# Antibody Fv mutants against the molybdopterin synthase sulfur carrier subunit

The target was the molybdopterin synthase sulfur carrier subunit from Pseudomonadota.

Target sequence (residues cited without a prefix): MMRILFFGPVADRVKMRETQVEFNAGMTLHDVIARLGVQHPGAFSIVSFIAVNQVQIHDRQMVLNDNDEIAFMAKFSGG

Starting Fv (heavy chain H:, light chain L:, each numbered sequentially): VH: QVQLVESGPGLVQPSQSLSITCTVSGFSGTIKSLHWVRQSPGKGLEWLGVILEEGYALYNAAFISRLSITKDNSKSQVFFKMNSLQPNDTAVYYCDRASGVDIGFDYWGQGTLVTVSA VL: DVLMTQSPLSLPVSLGDQASISCRSSQTLLDSDGDNLLEWYLQKPGQSPKLLIYKASNRYYGVPDRFSGSGSGTDFTLKISRVEAEDLGVYYCFQSGNGSYTFGGGTKLEIK

Predicted starting complex, target first:
Amino acid sequence: MMRILFFGPVADRVKMRETQVEFNAGMTLHDVIARLGVQHPGAFSIVSFIAVNQVQIHDRQMVLNDNDEIAFMAKFSGG
Amino acid sequence: QVQLVESGPGLVQPSQSLSITCTVSGFSGTIKSLHWVRQSPGKGLEWLGVILEEGYALYNAAFISRLSITKDNSKSQVFFKMNSLQPNDTAVYYCDRASGVDIGFDYWGQGTLVTVSA
Amino acid sequence: DVLMTQSPLSLPVSLGDQASISCRSSQTLLDSDGDNLLEWYLQKPGQSPKLLIYKASNRYYGVPDRFSGSGSGTDFTLKISRVEAEDLGVYYCFQSGNGSYTFGGGTKLEIK
Repeated sequence: MMRILFFGPVADRVKMRETQVEFNAGMTLHDVIARLGVQHPGAFSIVSFIAVNQVQIHDRQMVLNDNDEIAFMAKFSGG
Repeated sequence: QVQLVESGPGLVQPSQSLSITCTVSGFSGTIKSLHWVRQSPGKGLEWLGVILEEGYALYNAAFISRLSITKDNSKSQVFFKMNSLQPNDTAVYYCDRASGVDIGFDYWGQGTLVTVSA
Repeated sequence: DVLMTQSPLSLPVSLGDQASISCRSSQTLLDSDGDNLLEWYLQKPGQSPKLLIYKASNRYYGVPDRFSGSGSGTDFTLKISRVEAEDLGVYYCFQSGNGSYTFGGGTKLEIK
């Protein structure tokens, strides 16, 4: 399982702070974004910052690992 | 009015840990997002990380293996801890705040010099 | 990481001159709202950096109107229309548009 976190206005629109996504080998960050974006289109339209294991990731083709933590954020102070 | 004051050890031996406290004053409530930046002769200004209002920390990838940022809202303090210091970590360390989204760092502490010697 | 390149590294001037400082980014700083997330800071000797310009062209509160920022995407300029003694120091550009926030290397504005 991978841990999914939502902060600020994204969390407000998703109406949760945390969920889980099942891990499958070869899964990419793009796959997670696409799945959650279908479920929460209003929230994912304001996502501007994505972190994997507390580091911002720009490459959506990044291959994920089991137990990875993925955080979704809108703009924040200084960001 | 918001003020930021860094408090650090000044001198650190190689391979030791650095702890700096940023004390935030001039407002009440939860500490908003607070950033850390350092300035060294060799690398200039470097962004190190941020702690969000919710307490979640984000790090510069180059530092994540040895850096931890935490806070205590009841004390209005943010804590910076970096392990395994080397001489090239000698720098002035700043805590910074932006008063709003997309405005930039309009509040800086005075900075604290940290020297790593042999 | 987004590379921020400033030029010149040193800019000698006489008081009253116009000064122009360049900042280029390796990636666009334009966000989805059409804003360029580019800032300019001045650091005077012995002081912390001070915010001058945000979103490429907006003067921060209290900054004199002789400072102006321009540019879009990857090429940005800071101009000082008439340099005063209080303007001397090191100018840094900074990007927060592409995640891993980075500073330019600095431009020292100094007297000839």

All structures and binding effects described here came from computation, not experiment.

## 1. L:L37K + L:N98R + L:Y101F

This mutant was a better predicted binder than the starting Fv and became the template. In CDR-L1, L:K37 hydrogen-bonded to the backbone of the target's terminal G79, where leucine had made no stable contact. In CDR-L3, L:R98 added a hydrogen bond to the existing contact with H58, while L:F101 lay against F49 and G79 as tyrosine had. The longer polar side chains probably helped, although no mutation was tested alone.

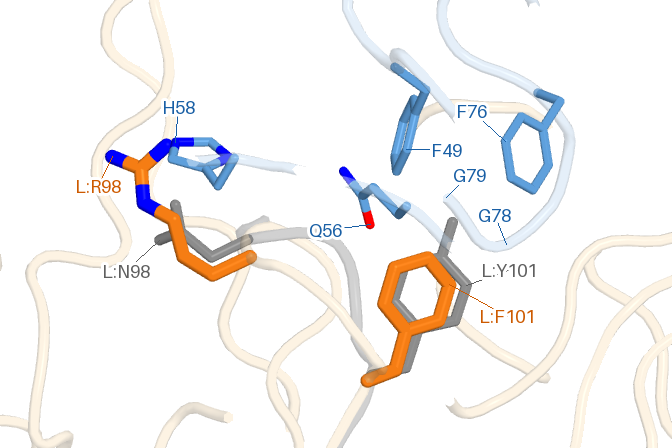
L:Y101F and L:N98R near F49, H58 and G79, with old side chains gray, new ones orange and target residues blue. Here and below, any dashes link polar atoms that lie close in one sampled model; some don't hold up in repeat predictions, and the text doesn't count them.

## 2. H:E54Q + L:F101H

The modelled interface deteriorated. In CDR-H2, H:Q54 still touched F7 but lacked glutamate's hydrogen bond to the G8 backbone. L:H101 exchanged packing against F49 and G79 for a hydrogen bond to the G78 backbone, and H:L52 lost M73. The new bond apparently did not offset these losses.

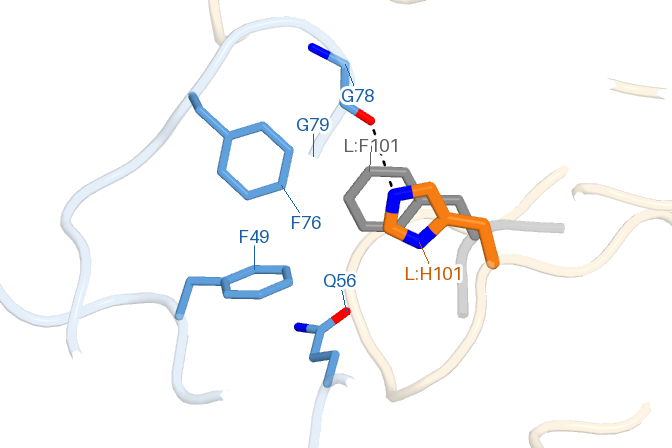
L:F101H with F49, G78 and G79.

## 3. H:L52V + H:Y56R + L:F101Y

Predicted binding was much poorer, and the complex could not be modelled reliably. In the template's CDR-H2, H:L52 had covered M73 and F76, while H:Y56 contacted L5, F7, Q54, E69 and A71 and hydrogen-bonded to E69. Since L:F101Y merely restored the starting residue, a shorter or charged side chain on this largely nonpolar surface was the likelier cause.

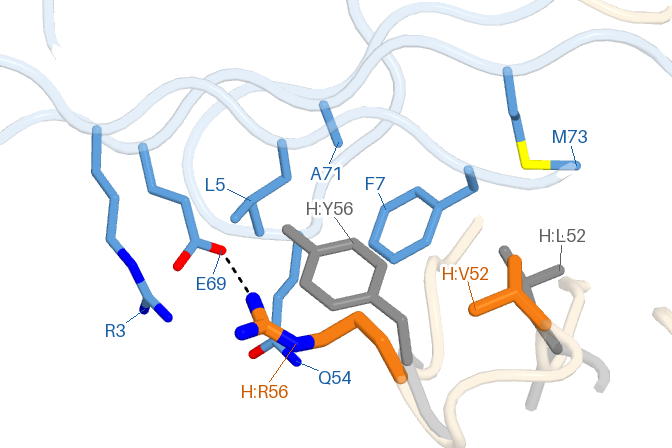
H:Y56R and H:L52V with L5, F7, E69 and M73.

## 4. H:L58R + H:D102E

These mutations were expected to reduce affinity sharply, and no dependable binding geometry emerged. H:L58 in CDR-H2 had rested against Q54, M73 and F76, and H:D102 in CDR-H3 had formed a salt bridge with K75. Placing a charge beside methionine and phenylalanine was plausibly more disruptive than lengthening the acid.

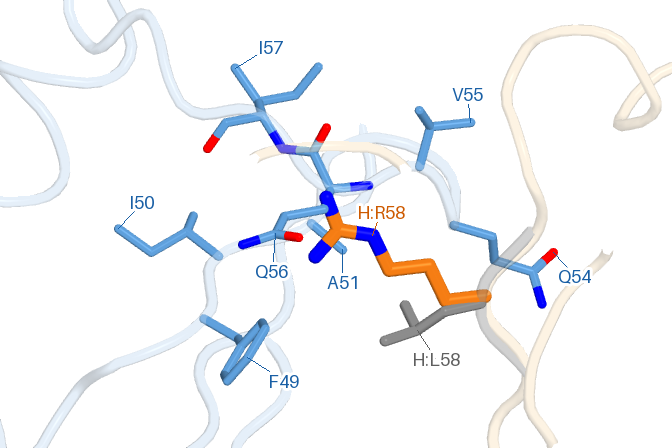
H:L58R, superimposed on the template's pose, near F49, A51 and Q54.

## 5. H:H35T + H:L58I + H:A98Y

The mutant was a poorer predicted binder. Its pose shifted, and H:I58 left Q54 and F76 for F49, A51, V55 and Q56, keeping M73. In CDR-H1, H:T35 touched F76 but lost histidine's G78 contact and hydrogen bond to the S77 backbone. In CDR-H3, H:Y98 traded S77 packing for a main-chain bond with G78. The hydrogen bonds from L:K37 and L:R98 also disappeared, suggesting that the shift cost more than it gained.

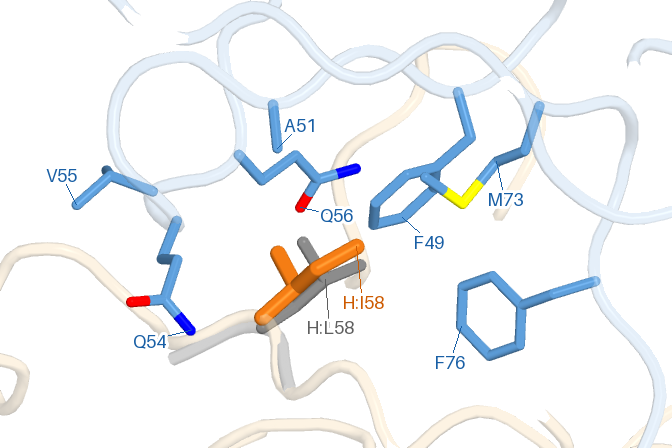
H:L58I among F49, A51, V55, M73 and F76.

## 6. H:A57N + H:A98L

A large drop in affinity was predicted. In CDR-H2, H:N57 only grazed Q54, losing alanine's backbone hydrogen bond. H:L98 engaged G78 and G79 instead of S77, while H:H35 lost S77 and G78, and H:V50 lost F76. The bulkier leucine may have displaced the target's C-terminal tail.

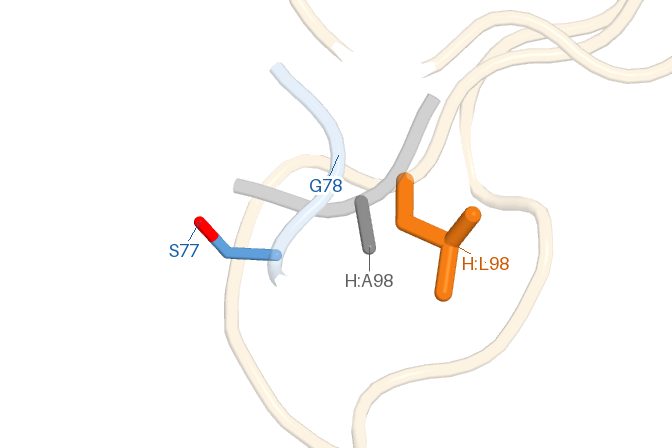
H:A98L beside S77 and G78.

## 7. H:A98L + L:K37Q

The modelled interface deteriorated markedly. H:L98 formed main-chain bonds with G78 and G79, but H:H35 again released the tail. L:Q37 lacked lysine's bond to G79, and L:R98 lost its bond to H58. Both enlargements of H:A98, to leucine and tyrosine, had thus accompanied a rearranged tail, suggesting limited room there.

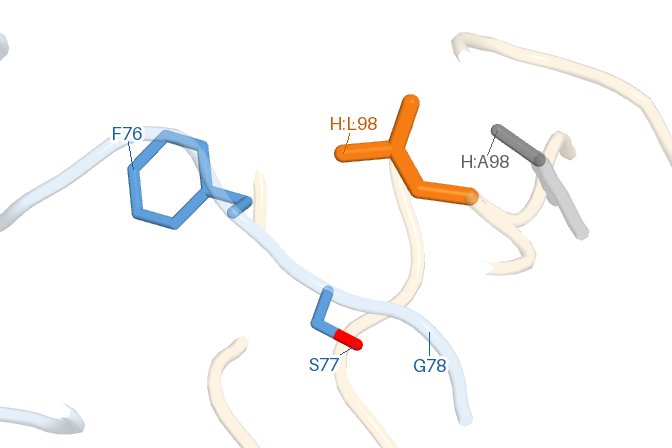
H:A98L with F76, S77 and G78.

## 8. H:S33P + L:D35N

This pair was expected to enhance affinity and was carried forward as the template. In CDR-H1, serine's contact with S77 gave way to a light proline contact with F76 and S77. In CDR-L1, L:N35 only brushed K75, with which aspartate had formed a salt bridge. The contacts did not explain the gain; proline may have stiffened its loop, and the other acids around K75 may have sufficed.

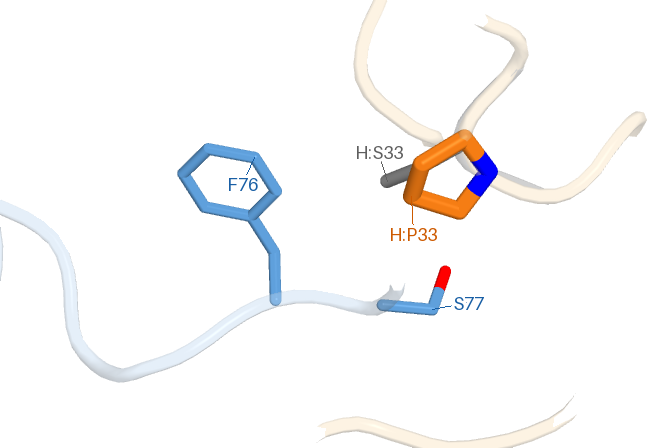
H:S33P beside F76 and S77.

## 9. H:V50W + H:E54Q

Predicted affinity fell. In CDR-H2, H:W50 extended valine's F76 contact to G78 and G79, but H:H35 lost its hold on the tail and H:L58 lost F76, consistent with crowding by the large ring. As in mutant 2, H:Q54 lacked the hydrogen bond to G8.

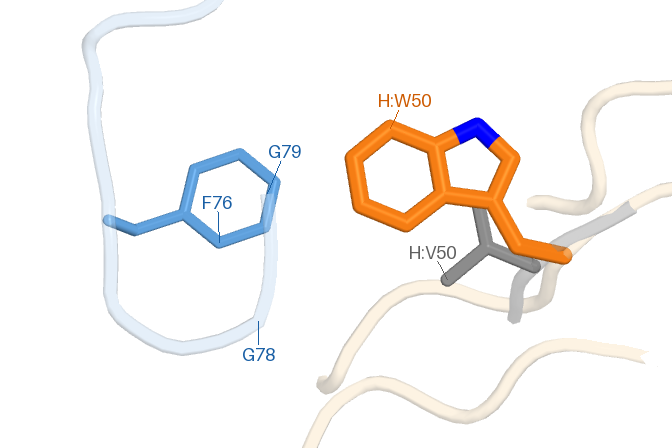
H:V50W with F76, G78 and G79.

## 10. H:P33F + H:E54L + L:D31A

This combination was a far poorer predicted binder. H:F33 lay against F76, S77 and G78, whereas H:H35 and H:A98 lost their tail contacts. H:L54 retained F7, but its nonpolar side chain could not bond to G8, and L:D31A removed a CDR-L1 salt bridge with K75. Added hydrophobic contact apparently compensated poorly for the lost polar interactions.

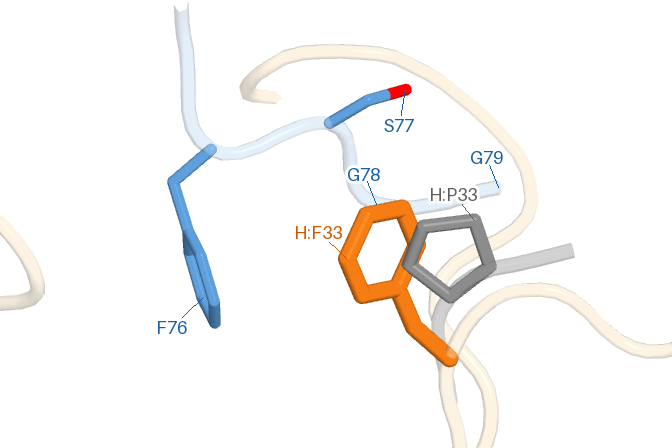
H:P33F with F76, S77 and G78.

## 11. H:Y56M + H:G100R

The modelled interface deteriorated substantially. H:M56 kept F7, Q54 and A71 but lost L5 and E69, including the hydrogen bond. In CDR-H3, H:R100 remained as marginal to S77 and G78 as glycine had been. The contacts pointed to the missing tyrosine ring and hydroxyl, although replacing glycine could also have strained the loop.

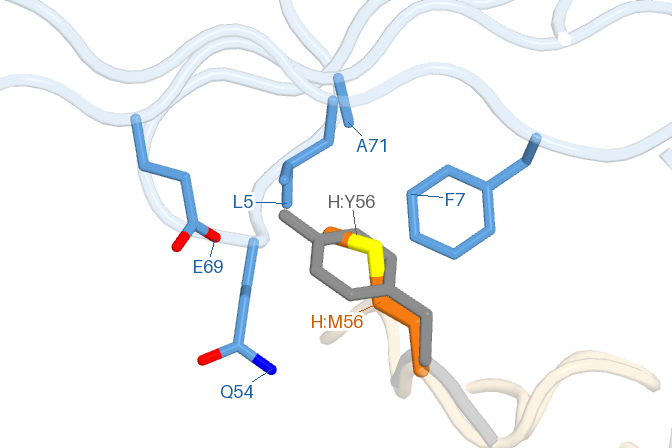
H:Y56M with L5, F7, Q54, E69 and A71.

## 12. H:Y56L + H:L58K

Affinity was expected to fall steeply, and the binding mode was left uncertain. Leucine lacked the ring and hydroxyl with which H:Y56 had engaged F7 and E69, while lysine put a charge where H:L58 had met M73 and F76. The result echoed mutants 3 and 4 without separating the two positions.

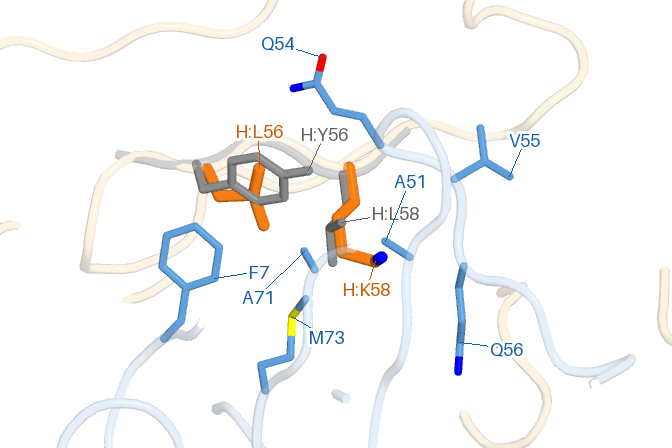
H:Y56L and H:L58K, superimposed on the template's pose, near F7, Q54 and M73.

## 13. L:A56G + L:G97T + L:S100P

The modelled interface improved, and this mutant became the template. None of these positions, L:56 in CDR-L2 or L:97 and L:100 in CDR-L3, made a stable target contact before or after mutation. However, the L:G99 backbone gained a hydrogen bond to H58, and H:L58 reached F49. The effect was presumably indirect, perhaps through the shape of CDR-L3.

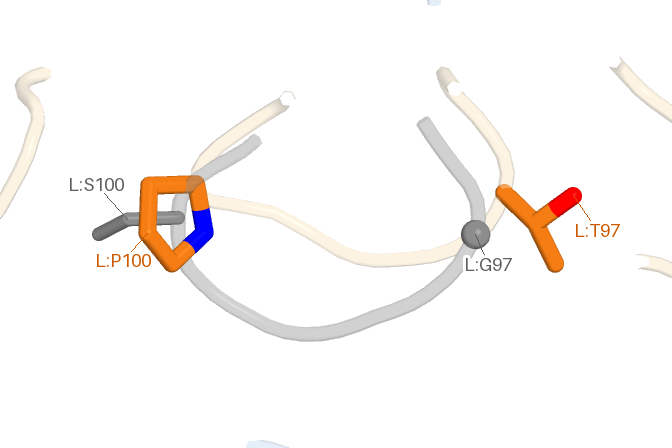
L:S100P and L:G97T, with no target residue near enough to be drawn.

## 14. H:A57L + H:Y59H

The mutant was a poorer predicted binder. H:L57 lost the backbone hydrogen bond to Q54, as asparagine had, while H:H59, also in CDR-H2, preserved tyrosine's packing and main-chain bond with Q54. H:Y56 moved from E69 toward A51, M73 and the Q54 backbone, and H:L58 lost F49. These changes suggested a less favorable seating of the loop.

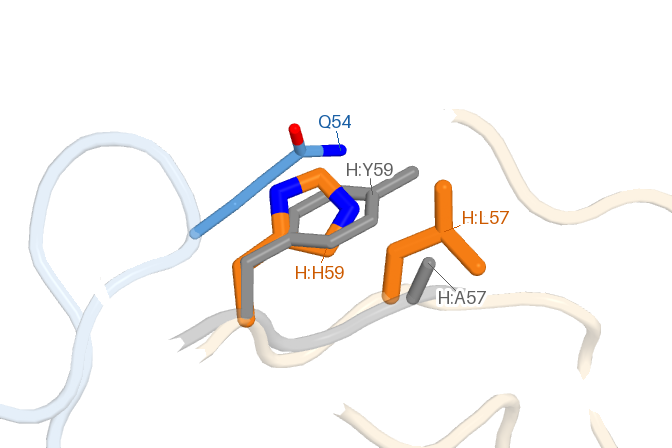
H:Y59H and H:A57L beside Q54.

## 15. H:E54D + L:G99N

These mutations were expected to reduce affinity considerably. H:D54 preserved the F7 contact and the G8 hydrogen bond. In CDR-L3, L:N99 kept the backbone bond to H58 but only packed against Q56, to which glycine had also hydrogen-bonded. Framework residue H:I64 lost V55. The loop may have needed glycine's flexibility, though these modest changes did not fully explain so large a decline.

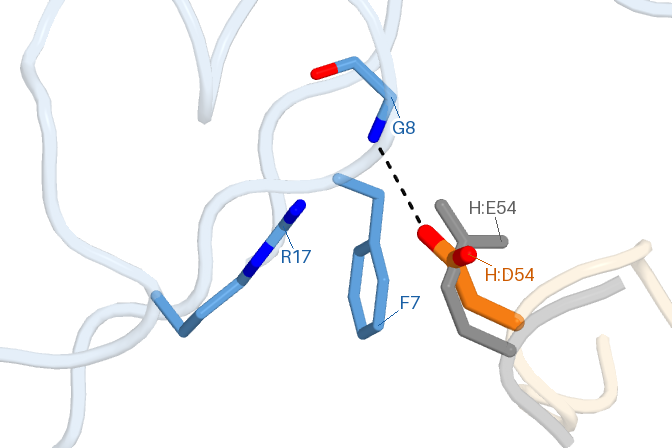
H:E54D near F7, G8 and R17.

## 16. H:E54D + H:Y59K + L:S96D

Predicted binding was poorer. H:D54 kept its contacts and added a salt bridge with R17. H:K59 retained the main-chain bond with Q54 and replaced packing with a further hydrogen bond, while L:D96 in CDR-L3 contacted G79, which serine had only skimmed. As in mutant 14, which also replaced H:Y59, H:Y56 lost E69 and H:L58 lost F49, possibly outweighing the new polar contacts.

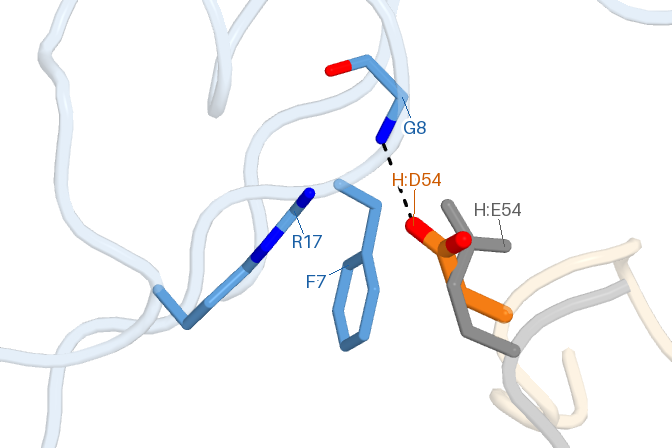
H:E54D with F7, G8 and R17.

## 17. H:P33G + H:V50F + H:F105E

The modelled interface deteriorated severely. H:F50 added F49 to valine's F76 contact, but H:G33 and, in CDR-H3, H:E105 lost their predecessors' faint tail contacts. H:H35 and H:A98 both lost S77, and H:V101 lost K75. As with tryptophan, a ring at H:50 may have crowded the tail, though a looser CDR-H1 or the new charge could have contributed.

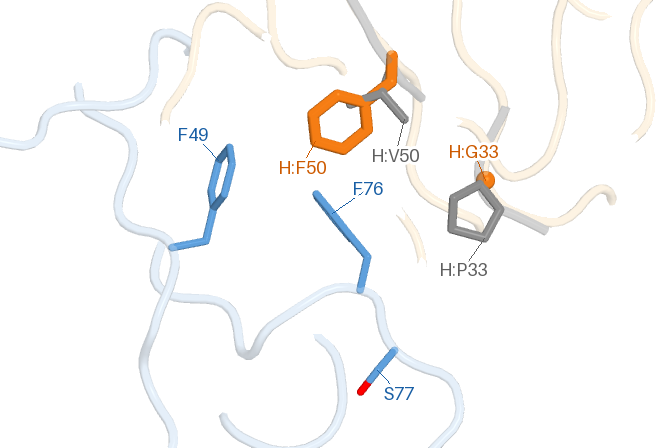
H:V50F and H:P33G with F49, F76 and S77.

## Final design and target preferences

Mutant 13 was the best design, a far better predicted binder than the starting Fv, with a confidently modelled interface. It carried H:S33P + L:D35N + L:L37K + L:A56G + L:G97T + L:N98R + L:S100P + L:Y101F.

Final sequence: VH: QVQLVESGPGLVQPSQSLSITCTVSGFSGTIKPLHWVRQSPGKGLEWLGVILEEGYALYNAAFISRLSITKDNSKSQVFFKMNSLQPNDTAVYYCDRASGVDIGFDYWGQGTLVTVSA VL: DVLMTQSPLSLPVSLGDQASISCRSSQTLLDSDGNNKLEWYLQKPGQSPKLLIYKGSNRYYGVPDRFSGSGSGTDFTLKISRVEAEDLGVYYCFQSTRGPFTFGGGTKLEIK

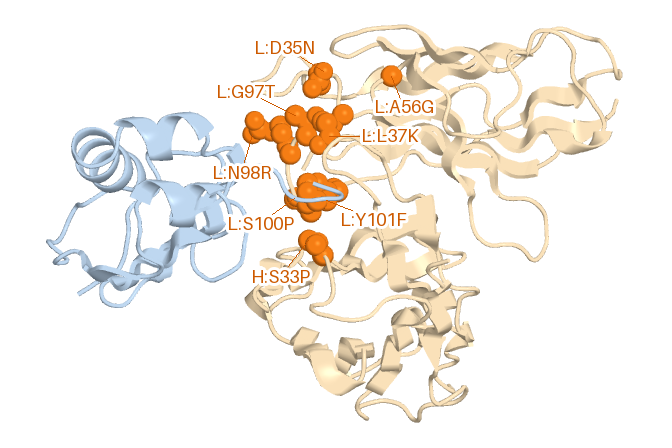
The final complex, with the target pale blue, the binder pale orange and side chains differing from the start as orange spheres.

On the target's strands, the predictions favored H:Y56 spanning L5, F7 and A71 and bonding to E69, with nonpolar H:L52, H:L58 and L:F101 covering M73, F49 and neighboring F76. In its loops, they favored H:E54 at G8, backbone bonds from H:A57 and H:Y59 to Q54, and L:R98 and L:G99 at H58 and Q56. K75 was best matched by the acids L:D31, L:D33 and H:D102. The tail suited hydrogen bonds from H:H35 to S77 and from L:K37 to G79, despite that lysine's proximity to K75, with compact residues at H:33, H:50 and H:98. Proline at H:33 and L:100 accompanied gains.

Although mutations were only tested in combination, the predictions argued against replacing H:Y56, putting a positive charge at H:58, or adding bulk around the tail, where new contacts repeatedly came with the loss of the H:H35 bond to S77.